Substitutions in a nanobody against a Microbulbifer lysozyme inhibitor

The target is the membrane-bound inhibitor of c-type lysozyme from Microbulbifer, and the binder is a 118-residue nanobody. Every structure and binding change here comes from a computer model's assessment of predicted interfaces, with nothing measured.

Target sequence: MRSLSFFSMLLGIGLIQACTMSAVPSKYQGHWAGDQESCSVSSSADSMTLASDRVLFTESSGQLMSSSQSDGNLHLIFNMQGEGETWRSEEVYSLNSGGQVLVRYTKNSTFKYFRCN

Starting nanobody: QVQLQESGGGLVQAGGSLRLSCAASGTIEYGYYMGWYRQAPGKEREFVATITRSGRTKYADSVKGRFTISRDNAKNTVYLQMNSLKPEDTAVYYCAVTSFDHPIPEYWGQGTQVTVSS

Predicted structure:
Amino acid sequence: MRSLSFFSMLLGIGLIQACTMSAVPSKYQGHWAGDQESCSVSSSADSMTLASDRVLFTESSGQLMSSSQSDGNLHLIFNMQGEGETWRSEEVYSLNSGGQVLVRYTKNSTFKYFRCN
Amino acid sequence: QVQLQESGGGLVQAGGSLRLSCAASGTIEYGYYMGWYRQAPGKEREFVATITRSGRTKYADSVKGRFTISRDNAKNTVYLQMNSLKPEDTAVYYCAVTSFDHPIPEYWGQGTQVTVSS
Repeated sequence: MRSLSFFSMLLGIGLIQACTMSAVPSKYQGHWAGDQESCSVSSSADSMTLASDRVLFTESSGQLMSSSQSDGNLHLIFNMQGEGETWRSEEVYSLNSGGQVLVRYTKNSTFKYFRCN
Repeated sequence: QVQLQESGGGLVQAGGSLRLSCAASGTIEYGYYMGWYRQAPGKEREFVATITRSGRTKYADSVKGRFTISRDNAKNTVYLQMNSLKPEDTAVYYCAVTSFDHPIPEYWGQGTQVTVSS
């Protein structure tokens, strides 16, 4: 009697703890570019599209694996792909109070973007 | 932070061969690719060949069938085998590293001169 009730309770709790999909918060989503000229050219090397579940660059794209906020910054992990290769990218995003300037920090580089309208 | 050093340039007769090397000071990770570019006097720097860490290659039309790019990941080195050289291949050859998420060369070597005499 005790083991069946306790086992059912644990299994029920465990089964209810379904994974929730991670998402990029909406204030970070959009088309971003290093200058206004790059906003008009979808193939620009200095542009990024950030969607709820993915990121798009000129020669690569990534599926969102995790999204969390810490110390006022957004921490994203992507499974990236490009030119038949795959890799994991851990990135930190900083957004100004007006939502028009985004700084993207990667392992080796820092990129400043302006929101495209 | 990555330093690139080219070697293997020189003077060669038309129809001859040269092998260029580019040694990187550290590991070039996935998400980046290496390549060769060249600049002839009075001309813009132009793409020659690229290679990914997994070995996928691209070539300019002018060098296809004559040039072969390869890499040794353990030595952090990329090679350009240049066969059937022509006077129009005369240029300074540069090694470069580029990321897929910002496909503009980030790091450049100092260049090595290749001169093909007729």

Numbering runs sequentially along each chain, not by an antibody scheme. The nanobody's CDR2 sits against the acidic target stretch from Glu83 to Glu85. In CDR1, Tyr30 lies on target Glu85 and Trp87, Tyr33 hydrogen-bonds to target Glu59, and Glu29 pairs with target Lys107. CDR3 sets Phe100 against target Trp87 and reaches across to target Ala45, Asp46 and Phe111. All substitutions are in the nanobody, and the starting design is the first running best.

1. With p.Asp101Thr + p.Pro103Gly, predicted binding comes out far weaker than for the running best. In CDR3, Asp101 forms a salt bridge with target Arg104, despite nearby target Glu91, and Pro103 rests on target Ala45, Thr58 and Glu59. The variant cannot be placed reliably, so its contacts are unknown. Losing the charge or loosening the loop could each be responsible.

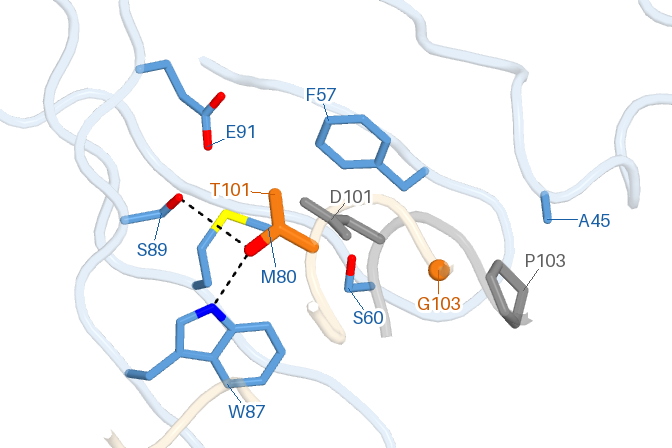
Close-up of p.Asp101Thr + p.Pro103Gly near target Ala45, Phe57 and Glu91, with old side chains gray, new ones orange and target residues blue. Each close-up shows one of several predicted models, with close polar atoms joined by dashes; the description keeps to bonds found in a majority of the models.

2. In silico, p.Thr57Ala should raise affinity for the target. Neither side chain keeps a steady target contact at this CDR2 position, so the effect is presumably indirect. Gly31 gains a backbone hydrogen bond to target Glu85 and Tyr33 engages target Glu83, while some contacts of Tyr32, Thr52 and Arg56 drop away. Ala57 is carried forward.

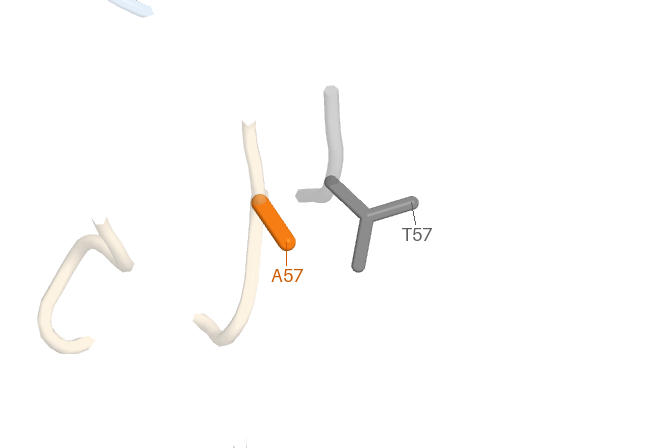
Close-up of p.Thr57Ala, with no target residue near enough to draw.

3. If you make p.Tyr30Ile + p.His102Asn, predicted binding drops sharply. Ile30 still touches target Glu85 and Trp87. Asn102 stays against target Phe111 but lacks the hydrogen bond that His102 makes to target Asp46 in the running best. Tyr33 and Arg53 lose hydrogen bonds too, suggesting that one or both smaller side chains unsettle the wider interface.

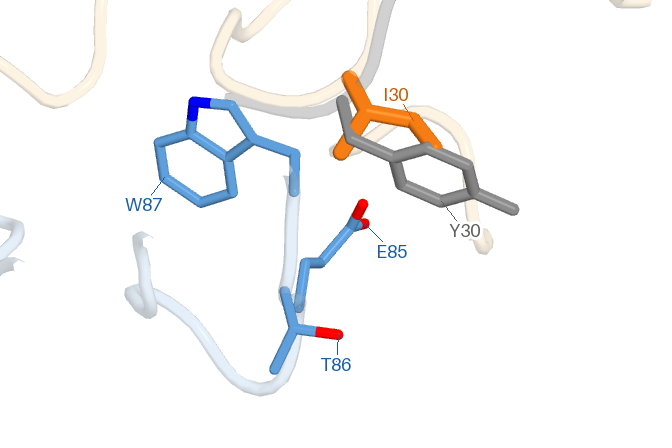
Close-up of p.Tyr30Ile with target Glu85, Thr86 and Trp87.

4. With p.Ser54Lys, modelled binding is about equal to the running best, which stays as it is. Lys54 keeps the backbone hydrogen bond and close contact with target Glu85, but loses the serine hydroxyl's bond and forms no salt bridge. The backbone may matter more than the side chain at this CDR2 position.

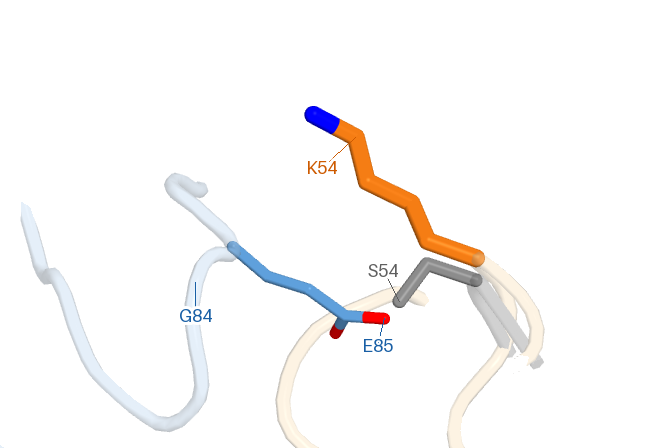
Close-up of p.Ser54Lys with target Gly84 and Glu85.

5. In silico, p.Tyr33Phe + p.Arg53His should lower affinity. Phe33 still leans on target Glu83, but without a hydroxyl it cannot hydrogen-bond to that residue or to target Glu59. His53 preserves the backbone bond to target Glu85. The missing hydroxyl is the likelier cause, though the pair is not separated.

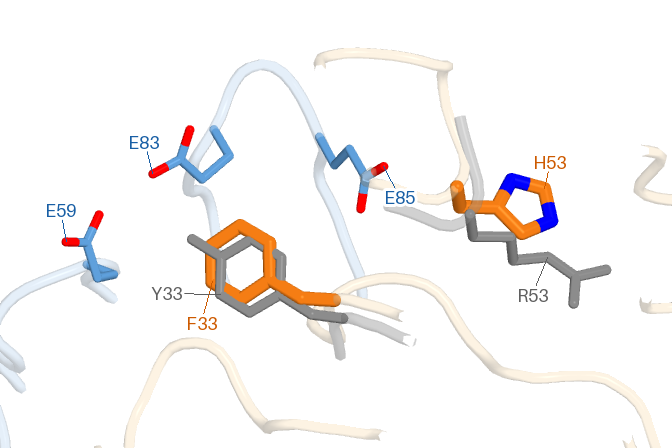
Close-up of p.Tyr33Phe + p.Arg53His with target Glu59, Glu83 and Glu85.

6. If you make p.Phe100His, computed binding goes down. Phe100 nestles among target Glu59, Gly82, Glu83, Glu85 and Trp87. His100 keeps touching Glu83 and Trp87 and hydrogen-bonds to target Ser60 and Glu85, but Gly31 and Tyr33 lose the contacts gained in round 2. Even among acidic residues, a nonpolar ring seems to fit better than a smaller polar one.

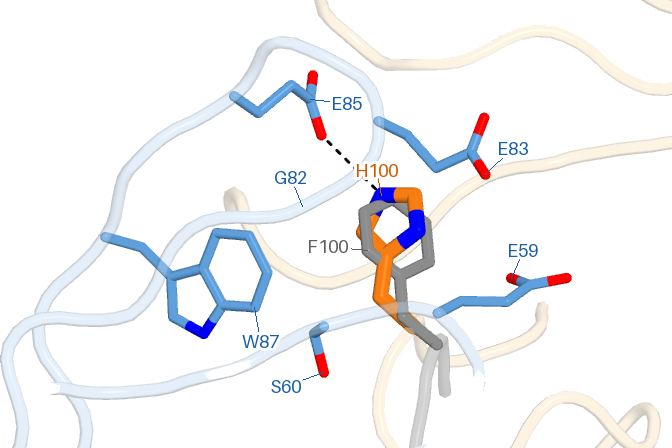
Close-up of p.Phe100His with target Glu59, Ser60, Gly82, Glu83, Glu85 and Trp87.

7. With p.Met34Thr + p.Thr98Lys, predicted binding comes out stronger than for the running best. Thr98 in CDR3 has no lasting target contact, whereas the longer, positive Lys98 reaches target Glu59 for a salt bridge. Tyr33 also settles against that glutamate, and Tyr32 regains a hydrogen bond to target Asn108. The bridge is a plausible explanation, although position 34, off the interface before and after, could help indirectly. Both substitutions are kept.

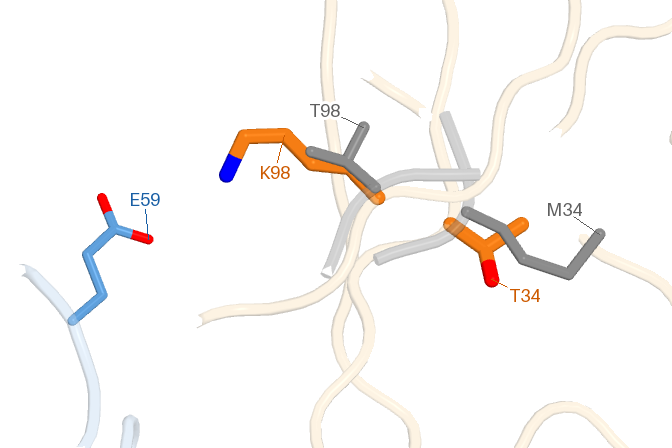
Close-up of p.Met34Thr + p.Thr98Lys with target Glu59.

8. In silico, p.Lys98Arg + p.Glu106Ile should improve affinity. Arg98 maintains the bridge to target Glu59. Further along CDR3, Ile106 gives up the glutamate's hydrogen bond to target Ser109 and only grazes that residue and target Asn108. Arginine's broader charged group may suit Glu59, or removing a negative charge may help against an acidic surface, but the contacts do not settle it. Both join the running best.

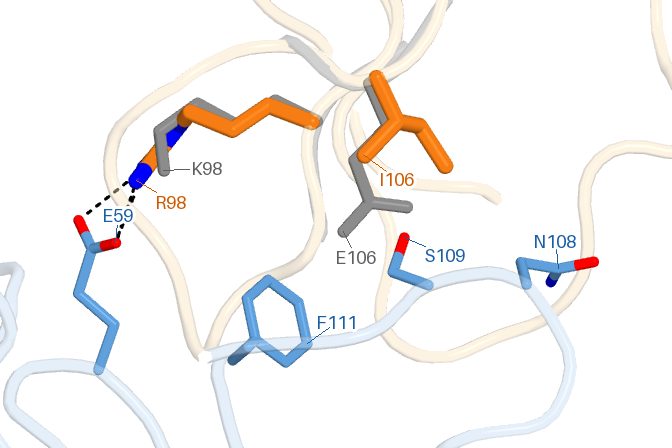
Close-up of p.Lys98Arg + p.Glu106Ile with target Glu59, Asn108, Ser109 and Phe111.

9. If you make p.Tyr33Arg + p.Thr52Ser, expected binding falls a long way. Tyr33 touches and hydrogen-bonds to both target Glu59 and Glu83, while Arg33 only bridges to Glu83. Ser52 keeps the bond to target Glu85 but loses threonine's contact with Glu83. Arg56 also loses its bridge to Glu83, so the new arginine may simply be competing for an existing partner.

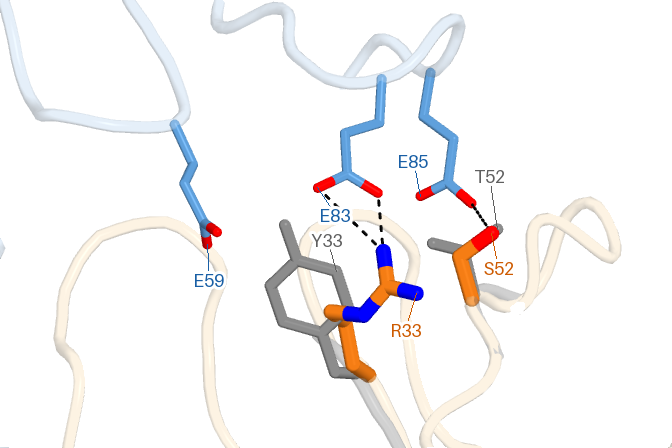
Close-up of p.Tyr33Arg + p.Thr52Ser with target Glu59, Glu83 and Glu85.

10. With p.Thr52Tyr + p.Arg56Lys, predicted binding roughly matches the running best, so neither is kept. Tyr52 touches target Glu83 but drops the hydrogen bond to target Glu85, and Lys56 preserves the bridge to Glu83. Arg53 gains a salt bridge to Glu85, while Tyr33 lets go of Glu83 and Tyr30 leaves target Trp87. Gains and losses appear to cancel.

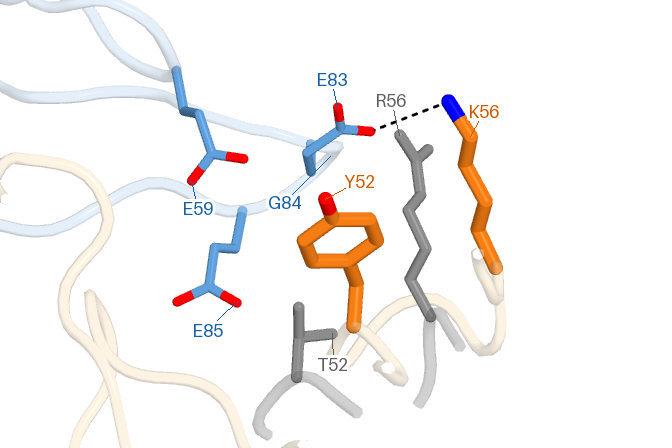
Close-up of p.Thr52Tyr + p.Arg56Lys with target Glu59, Glu83, Gly84 and Glu85.

11. In silico, p.Glu29Arg + p.Tyr32Asp should reduce affinity. The charge reversal at 29 removes the salt bridge to target Lys107, leaving an arginine that just brushes target Trp87 and Asn108. The short Asp32 replaces none of tyrosine's contact or hydrogen bonding with Asn108. Either loss could loosen this edge of CDR1.

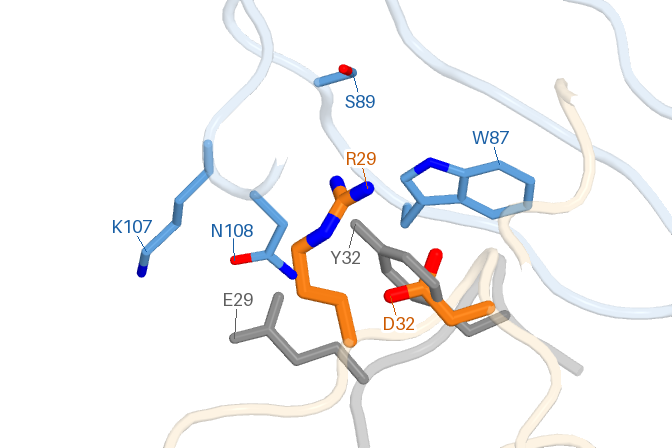
Close-up of p.Glu29Arg + p.Tyr32Asp with target Trp87, Lys107 and Asn108.

12. If you make p.Gly31Tyr + p.Arg56Asn, modelled binding goes down steeply. Tyr31 reaches target Trp87 but forfeits glycine's backbone bond to target Glu85. The neutral Asn56 trades a salt bridge with target Glu83 for a hydrogen bond to its backbone. Arg53 and Ser54 also lose contacts with Glu85, so added bulk may be prying the loops away, on top of the lost charge.

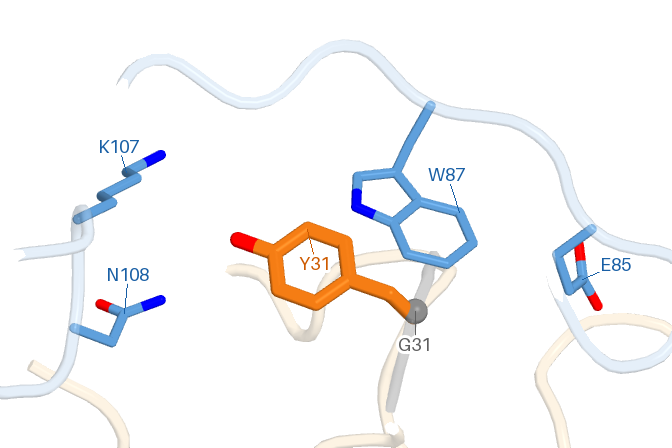
Close-up of p.Gly31Tyr with target Glu85, Trp87, Lys107 and Asn108.

13. With p.Thr52Tyr alone, computed binding is about level with the running best, and Thr52 stays. The tyrosine swaps a hydrogen bond to target Glu85 for one to target Glu59, still touching target Glu83. The surrounding contacts shift as in round 10, which ties that rearrangement to Tyr52 and suggests that lysine at 56 makes little difference there.

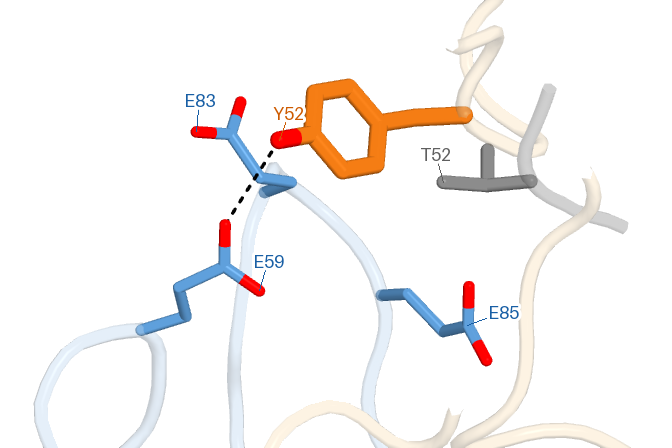
Close-up of p.Thr52Tyr with target Glu59, Glu83 and Glu85.

14. In silico, p.Tyr30Lys + p.Phe100Pro should lower affinity greatly. Lys30 keeps contact with target Trp87 but loses target Glu85, despite their opposite charges. Pro100 touches target Ser60 and Trp87 but no longer covers target Gly82, Glu83 and Glu85, and Tyr33 comes away from target Glu59. Removing both rings probably leaves this patch poorly filled, and proline may also distort CDR3.

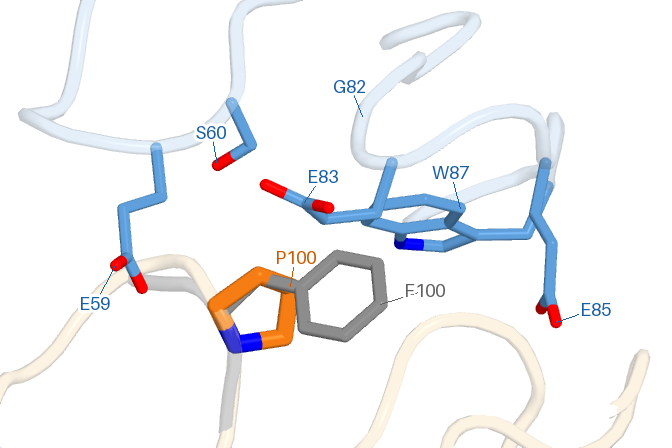
Close-up of p.Phe100Pro with target Ser60, Gly82, Glu83, Glu85 and Trp87.

15. If you make p.Arg98Lys + p.His102Met, predicted binding becomes much weaker. Lys98 still bridges to target Glu59. Met102 lies against target Phe111 but loses the hydrogen bond to target Asp46, and Phe100 slips off target Glu85. That Asp46 bond also vanishes in round 3, which points toward the histidine, though the return to lysine may share the cost.

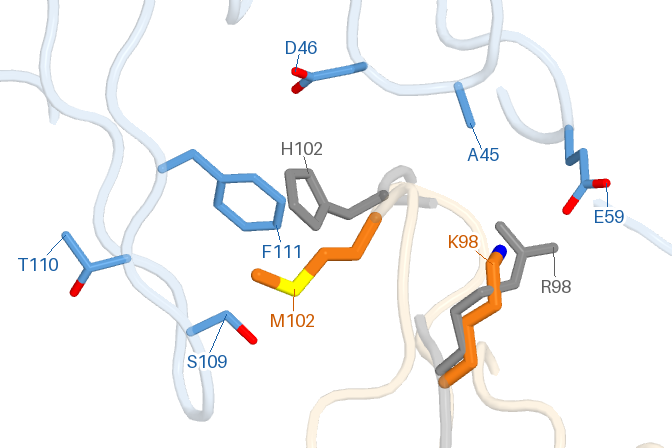
Close-up of p.Arg98Lys + p.His102Met with target Asp46, Glu59 and Phe111.

16. With p.Gly31Phe + p.Ser54Gly, modelled binding comes out far weaker than for the running best. Both original residues hydrogen-bond to target Glu85, and neither replacement holds any steady contact. Tyr30, Thr52 and Arg53 lose their hold on that glutamate as well. As in round 12, a ring at 31 may be crowding the site, while glycine at 54 could make CDR2 too flexible.

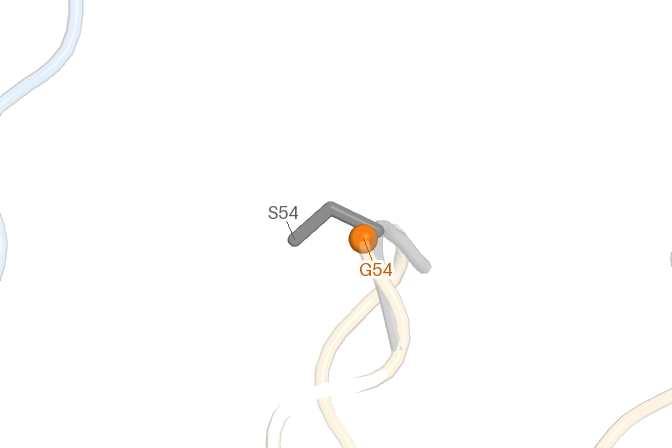
Close-up of p.Ser54Gly with the old binder laid onto the new pose and no target residue near enough to draw.

17. In silico, p.Glu29Asp + p.Tyr33Arg should weaken affinity. Asp29 keeps the negative charge but apparently is too short to hold target Lys107. Arg33 now bridges to both target Glu59 and Glu83, although it lacks tyrosine's snug fit against Glu59. Whichever substitution is responsible, the added salt bridges do not make up the loss.

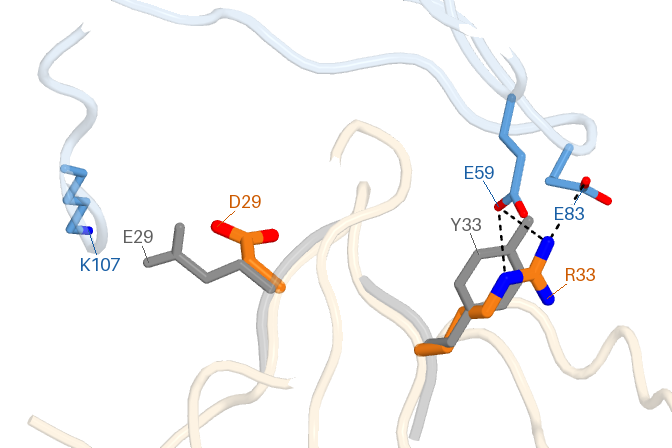
Close-up of p.Glu29Asp + p.Tyr33Arg with target Glu59, Glu83 and Lys107.

The best design overall is the one from round 8, carrying p.Met34Thr + p.Thr57Ala + p.Thr98Arg + p.Glu106Ile. Its interface is modelled with confidence, and its predicted binding is far stronger than the starting design's.

Final nanobody: QVQLQESGGGLVQAGGSLRLSCAASGTIEYGYYTGWYRQAPGKEREFVATITRSGRAKYADSVKGRFTISRDNAKNTVYLQMNSLKPEDTAVYYCAVRSFDHPIPIYWGQGTQVTVSS

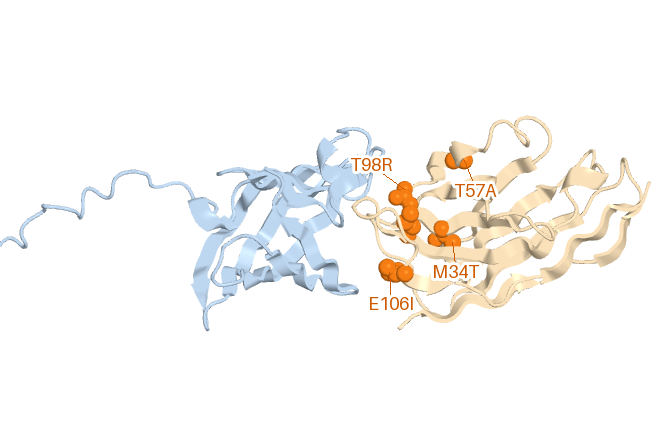
The whole final complex, with the target pale blue, the nanobody pale orange and side chains that differ from the start as orange spheres.

The predictions favor a binder that surrounds target Glu59, Glu83 and Glu85 with well-placed partners. That means a long positive side chain at nanobody position 98 for Glu59, positive residues at 56 and 58 for Glu83, and Tyr33 hydrogen-bonding to both. Target Glu85 takes backbone hydrogen bonds from Gly31, Arg53 and Ser54. Beside it, target Trp87 appears to suit the aromatic Tyr30 and Phe100, with the clearest evidence for Phe100.

Around the edges, the favored design keeps Glu29 for target Lys107, Tyr32 for target Asn108, Asp101 for target Arg104, His102 for target Asp46 and Phe111, and Pro103 against target Ala45. These preferences come from paired substitutions, so each is tentative. Position 52 tolerates tyrosine, 54 tolerates lysine, and alanine at 57 helps without a steady target contact. The predictions argue against bulk at 31, against loosening the loops with glycine, and against trading well-fitted rings for positive charges just because the surface is acidic.